User: The target is a death domain-containing protein from the salmon louse, Lepeophtheirus salmonis, and the binder is a 64-residue minibinder.

Target sequence, possibly one domain of the protein: MNEFNVEDLCLELTKKCVSWRRLGTMCDFSYACLDRLYGDCDNDDAIMIHKILVRWILCRDKEATYFALKKILEELGQDASIVFESWMSRNLALT

Starting binder: SLYEEQMKKLYEIAAENISLEEKYEKAKELVKEIKESGLPELAKDIAEEAIMVLLRTKRKEALQ

Predicted starting complex, target first:
Amino acid sequence: MNEFNVEDLCLELTKKCVSWRRLGTMCDFSYACLDRLYGDCDNDDAIMIHKILVRWILCRDKEATYFALKKILEELGQDASIVFESWMSRNLALT
Amino acid sequence: SLYEEQMKKLYEIAAENISLEEKYEKAKELVKEIKESGLPELAKDIAEEAIMVLLRTKRKEALQ
């Protein structure tokens, strides 16, 4: 089975220059936590975005809904919102 | 509500002792049943949330 490809979402967000600092703040992570996490990413913003999203999904559990993620990415900008809805549409093609 | 009933079914699928691929197929069947009942907007809402539920399930399994 092909997985839900979060790595693709993170790569596309990185190509649109989505700030991992802004994403992390919108996900309610502290600056100290974000700086510590980035220290392990070897200057790879896509890895950092992936870490933030996975931590958010696990931390929020049932509150990590489509609507919640949509609102976060809309706040980051039009490019982030477009990337997210395109990614969601590709996953919905299987329904 | 009808939405809450379908979300409950999604959570039950996620909790089953079956593979992630089998959970995904069951979620697709649930969405198809909603569409066939004449509720395409509800089916889309449930499909979008099913993606998030299954992604969360996958990440929880990766912690084990």

Where do they meet?

Advisor: The target's site includes its N-terminal loop around Phe4, a stretch of helix and loop from Val54 to Leu69, and a patch around Met88. The binder's third helix makes most of the contacts. All structures and outcomes here are computed rather than measured, so they may be mistaken.

User: Binder Met52, in the third helix, rests against target Thr65, Tyr66 and Leu69. Should the Met52 to Leu mutant bind worse than the starting design?

Advisor: Yes, it is predicted to bind far worse, so the start remains the incumbent, our best design so far. No reliable pose emerges. Perhaps branched leucine cannot fit where flexible methionine does.

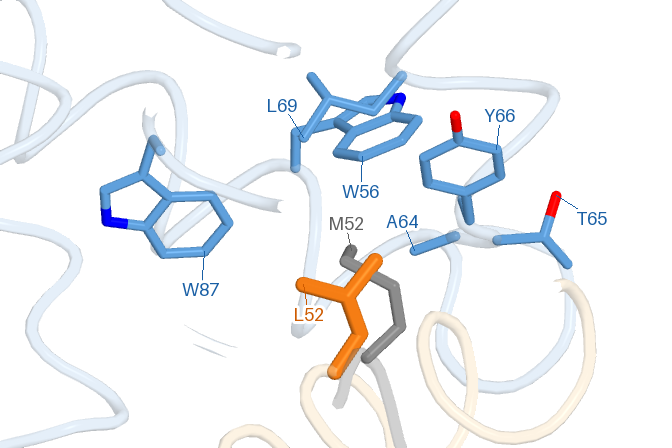
Binder Met52 to Leu near target Thr65, Tyr66 and Leu69, with the old side chain gray, the new one orange and target residues blue. Here and below, any dashes link polar atoms that lie close in one sampled model; the discussion ignores those that don't recur across predictions.

User: Further along that helix, Arg59 forms a salt bridge with target Glu7 and touches Val54 and Leu58. Would Arg59 to Ser disrupt binding?

Advisor: Yes, predicted binding weakens, and the incumbent stays. Of those partners, serine keeps only Leu58. New contacts from binder Val31 and Lys60 apparently cannot replace the lost salt bridge and packing.

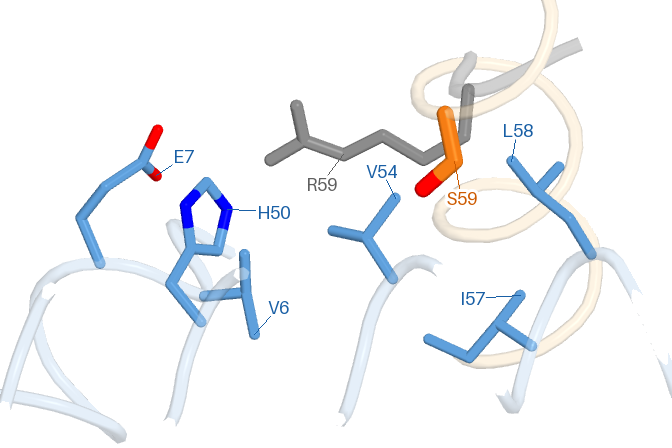
Binder Arg59 to Ser near target Glu7, Val54 and Leu58.

User: Binder Glu48, also in the third helix, lies against target Tyr66, Met88 and Leu92. Predict the consequence of Glu48 to Ala.

Advisor: Probably stronger engagement, making this the incumbent. Alanine retains only target Tyr66, while binder Asp45 picks up target Phe67. The likely benefit is removing a negative charge from a largely hydrophobic patch.

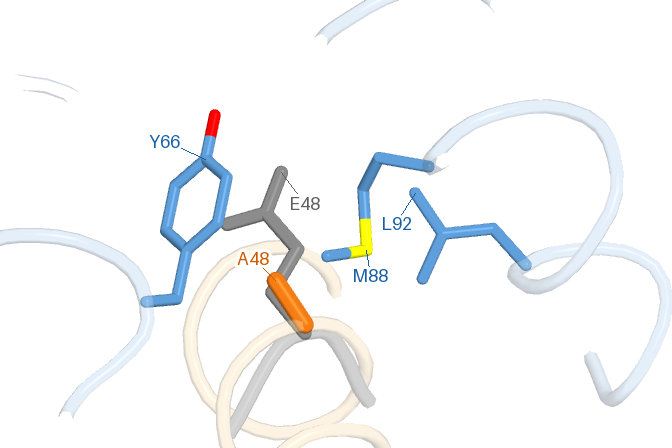
Binder Glu48 to Ala near target Tyr66, Met88 and Leu92.

User: Should Pro40 to Glu with Arg59 to Leu bind worse than the incumbent? Pro40, early in the third helix, has no lasting target contact, while Arg59 meets target Glu7, Val54 and Leu58.

Advisor: No, it is expected to bind better, and both mutations carry forward. Glu40 finds no steady partner either. Leu59 gives up the salt bridge but nestles against target Val54, Ile57 and Leu58. Hydrophobic coverage would explain why leucine fares better than serine, though neither mutation in this pair is tested alone.

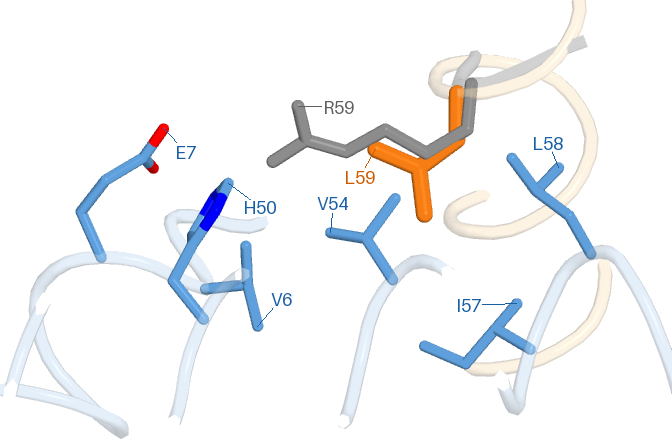
Binder Arg59 to Leu near target Val54, Ile57 and Leu58.

User: Binder Tyr24, in the second helix, now touches target Phe4 and Leu94, and binder Ala48 touches target Tyr66. Would Tyr24 to Phe with Ala48 to Ile disrupt binding?

Advisor: Yes, modelled binding is weaker, so neither is kept. Phe24 adds target Glu3 and Thr95, and Ile48 adds target Leu92. However, binder Asp45 loses target Phe67, binder Glu49 loses its hydrogen bond to that residue's backbone, and binder Met52 loses target Leu69. Branched isoleucine may nudge the helix aside, but either mutation could be responsible.

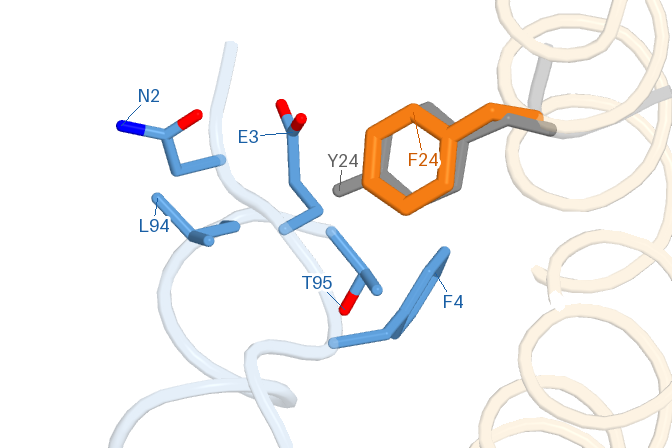
Binder Tyr24 to Phe near target Glu3, Phe4, Leu94 and Thr95.

User: In the third helix, Glu49 touches target Thr65, Tyr66 and Phe67, hydrogen bonding to the backbone at Tyr66 and Phe67. Binder Lys58 bonds to the backbone of target Glu3. What do you predict for Glu49 to Ile with Lys58 to Trp?

Advisor: Probably much weaker engagement, so the incumbent stands. Ile49 touches only target Phe67, and Trp58 leans on target Glu3 and Phe4. Both positions lose their backbone hydrogen bonds, a plausible cause.

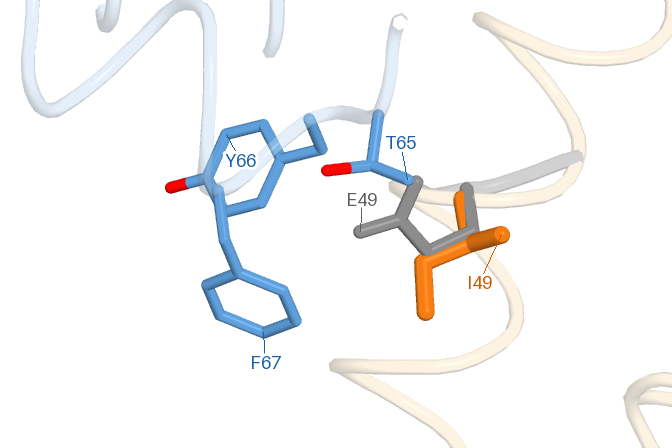
Binder Glu49 to Ile near target Thr65, Tyr66 and Phe67.

User: Should Glu21 to Lys with Glu49 to Val bind worse? Glu21, in the second helix, touches target Met1, and Glu49 makes those same backbone bonds.

Advisor: Yes, far worse in the prediction, and both are dropped. Neither new residue holds a steady contact, and binder Tyr11, Lys28 and Asp45 lose theirs. The missing backbone bonds may matter most, though this pair cannot show that.

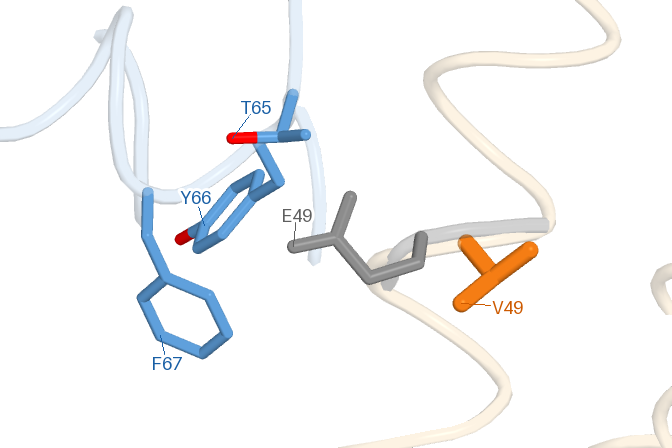
Binder Glu49 to Val near target Thr65, Tyr66 and Phe67.

User: In the third helix, Ala47 just grazes target Leu92 and Thr95, while Lys60 forms a salt bridge with target Asp61. Would Ala47 to Glu with Lys60 to Arg disrupt binding?

Advisor: No, predicted binding looks undisturbed, though the incumbent stays. Glu47 reaches target Leu92 and Leu94. Arg60 keeps the salt bridge and adds packing and a backbone hydrogen bond at target Leu58, which binder Leu63 stops touching. Gains and losses may cancel.

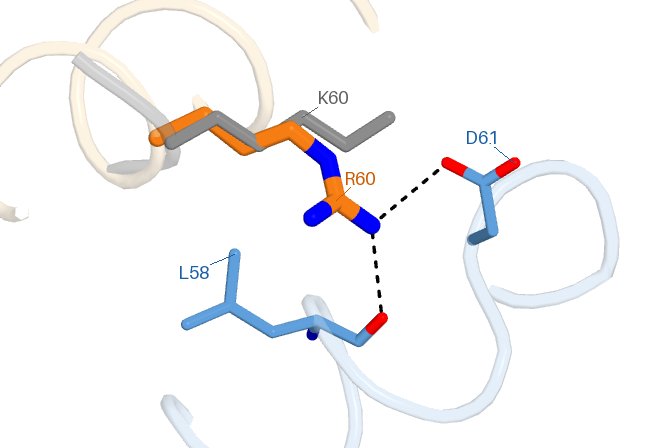
Binder Lys60 to Arg near target Leu58 and Asp61.

User: Binder Ala48 touches target Tyr66. Predict the effect of Ala48 to Gln.

Advisor: Probably no real change in engagement, so alanine remains. Glutamine hydrogen bonds to target Tyr66 and touches Met88, while binder Lys28 and Asp45 lose contacts. Since glutamine is about the size of glutamate, this suggests that the original drawback here is charge rather than bulk.

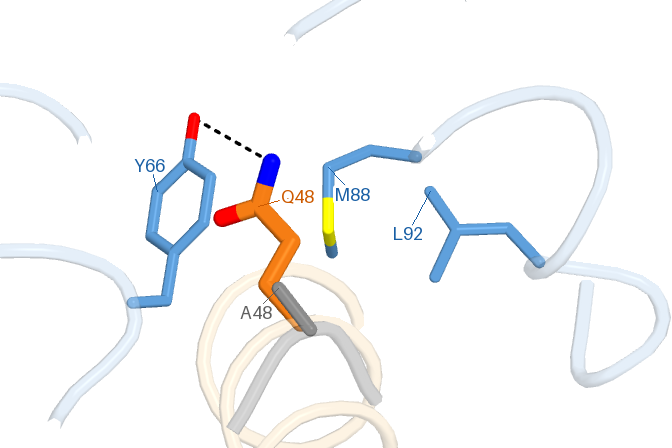
Binder Ala48 to Gln near target Tyr66, Met88 and Leu92.

User: Should Glu49 to Trp alone bind worse than the incumbent? It replaces the side chain bonded to the backbone of target Tyr66 and Phe67.

Advisor: Yes, it is computed to bind far worse and is set aside. Tryptophan touches target Thr65 and Phe67 but makes no backbone bonds. A large aromatic surface seems to be no substitute for them.

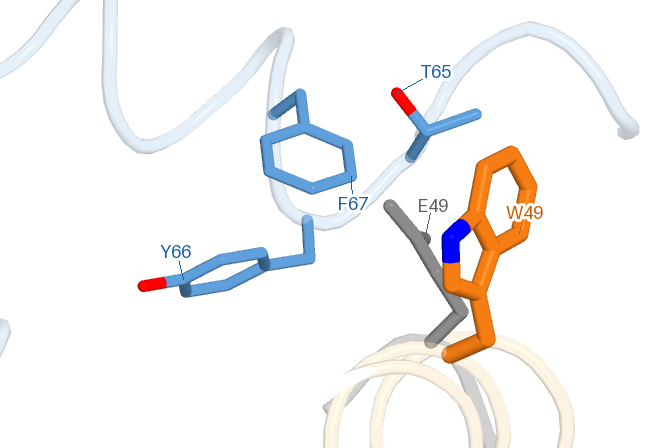
Binder Glu49 to Trp near target Thr65, Tyr66 and Phe67.

User: Binder Lys28, in the second helix, touches target Thr95. Would Lys28 to Thr disrupt binding?

Advisor: No, modelled binding is about the same, and the incumbent keeps lysine. Threonine preserves the contact, and binder Tyr24 gains a hydrogen bond to the backbone of target Thr95. That chain end may be too mobile to offer much.

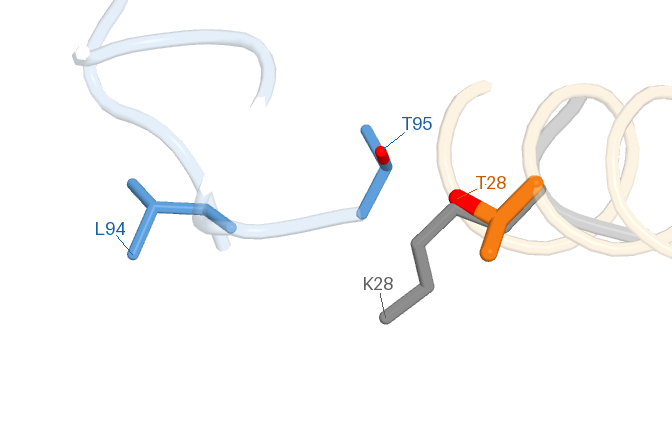
Binder Lys28 to Thr near target Leu94 and Thr95.

User: What follows from Glu49 to Leu, at the position facing target Thr65, Tyr66 and Phe67?

Advisor: Probably much weaker engagement, so glutamate stays. Leucine makes no lasting contact, and binder Lys28, Asp45 and Met52 lose contacts too, although binder Lys58 gains a bond to the backbone of target Phe4. Leucine is near glutamate's size but its side chain cannot accept hydrogen bonds, which likely explains the loss.

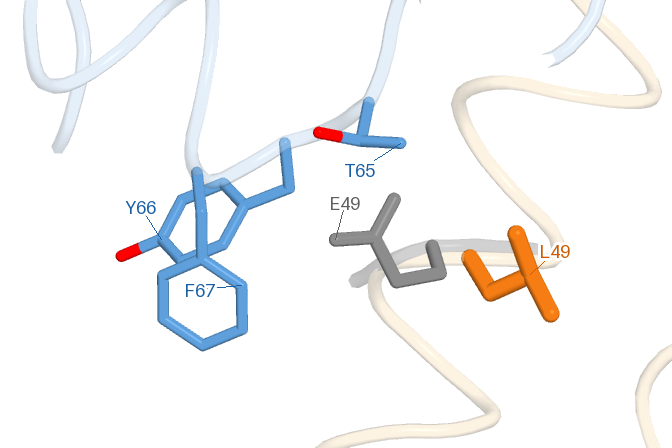
Binder Glu49 to Leu near target Thr65, Tyr66 and Phe67.

User: Binder Arg56, in the third helix, touches target Ile57, forms a salt bridge with Asp61, and bonds to the backbone of Asp61 and Ala64. Should Arg56 to Met bind worse when paired with Glu49 to Thr, opposite target Tyr66 and Phe67?

Advisor: Yes, far worse binding is expected, and neither is kept. The mutant cannot be placed reliably, so its contacts are unknown. Removing both sets of polar bonds is a likely cause, but their shares cannot be separated.

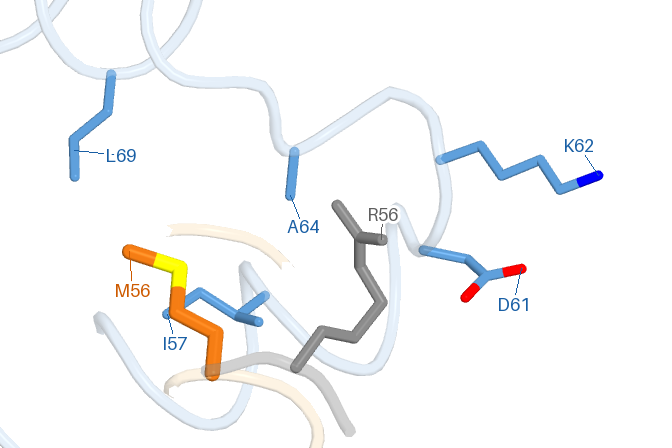
Binder Arg56 to Met, laid onto the earlier design's pose, near target Ile57, Asp61 and Ala64.

User: Binder Tyr11, in the first helix, touches target Lys62, and binder Leu55, in the third, touches target Phe4 and Ile57. Would Tyr11 to Phe with Leu55 to Ile disrupt binding?

Advisor: No, it greatly enhances predicted binding and becomes the incumbent. Phe11 still meets target Lys62. Ile55 keeps target Phe4 and trades Ile57 for Asn5, Val6 and Trp87. Binder Leu20 gains target Phe4, and binder Ala48 and Met52 gain target Met88. Isoleucine's shape may seat the helix more snugly, though Phe11 could contribute too.

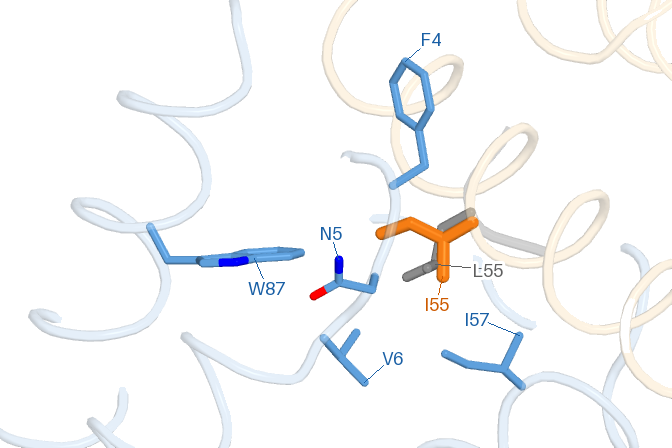
Binder Leu55 to Ile near target Phe4, Asn5, Val6, Ile57 and Trp87.

User: In this incumbent, Glu49 touches target Thr65 and Tyr66 and retains its backbone bonds. Predict the consequence of Glu49 to Val alone.

Advisor: Probably much weaker engagement, so it is dropped. Valine has no steady partner, and binder Leu20, Asp45 and Ala48 lose contacts, while binder Tyr24 and Ile51 gain some. Valine thus causes a large predicted loss without a second mutation, again presumably through the missing hydrogen bonds.

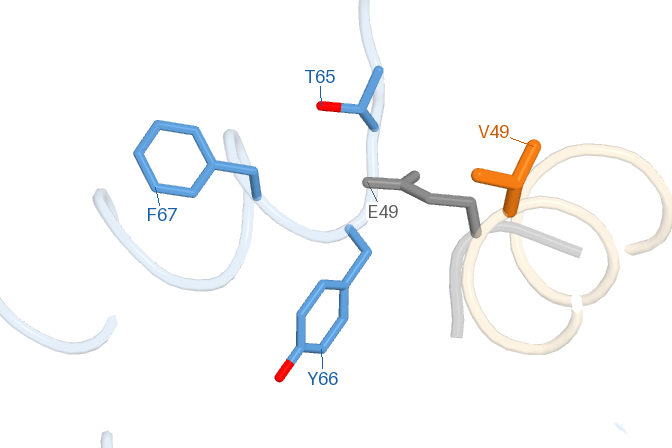
Binder Glu49 to Val beside target Thr65, Tyr66 and Phe67.

User: Binder Leu54, in the third helix, rests on target Phe4. Should Leu54 to Phe bind worse when combined with Glu49 to Pro, at that backbone-bonding position?

Advisor: Yes, the prediction is far worse, and the incumbent holds. There is no dependable pose to inspect. Proline removes the carboxylate and may distort the helix, while the effect of Phe54 is unresolved.

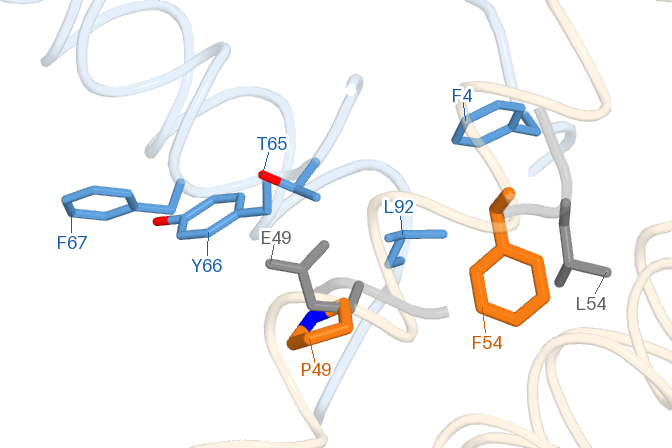
Binder Glu49 to Pro and Leu54 to Phe near target Phe4, Thr65, Tyr66 and Phe67.

User: Which design comes out best overall?

Advisor: The one carrying Tyr11 to Phe, Pro40 to Glu, Glu48 to Ala, Leu55 to Ile and Arg59 to Leu. It is predicted to bind far better than the start, with a confidently modelled interface.

Final binder: SLYEEQMKKLFEIAAENISLEEKYEKAKELVKEIKESGLEELAKDIAAEAIMVLIRTKLKEALQ

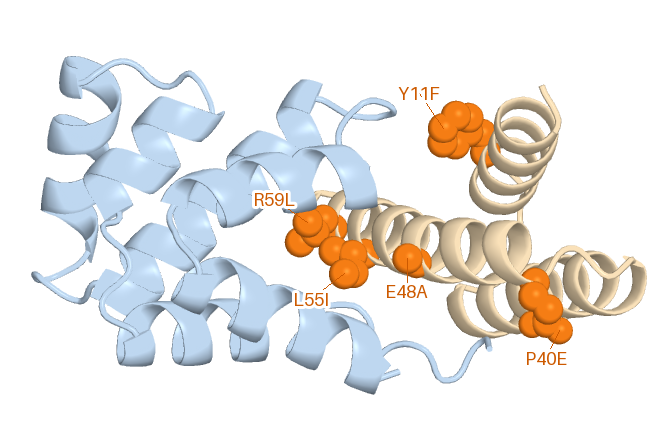
The whole final complex, with the target pale blue, the binder pale orange and side chains that differ from the start as orange spheres.

User: What does this target want from a binder?

Advisor: The predictions favor a third helix that combines polar anchors with well-fitted hydrophobic side chains. The clearest preference is binder Glu49, whose carboxylate likely accepts hydrogen bonds from the exposed backbone amides of target Tyr66 and Phe67 at the start of a helix. Binder Arg56 and Lys60 supply positive charge beside target Asp61, though neither is tested alone.

For packing, they favor methionine at binder position 52 and an uncharged alanine or glutamine at 48. On the evidence of paired mutations, they also favor binder Ile55 against target Phe4, Val6 and Trp87, and binder Leu59 against target Val54, Ile57 and Leu58.

On the binder, they argue against leucine at 52, serine at 59, glutamate at 48, Phe24 combined with Ile48 and, most consistently, trading Glu49 for a hydrophobic side chain.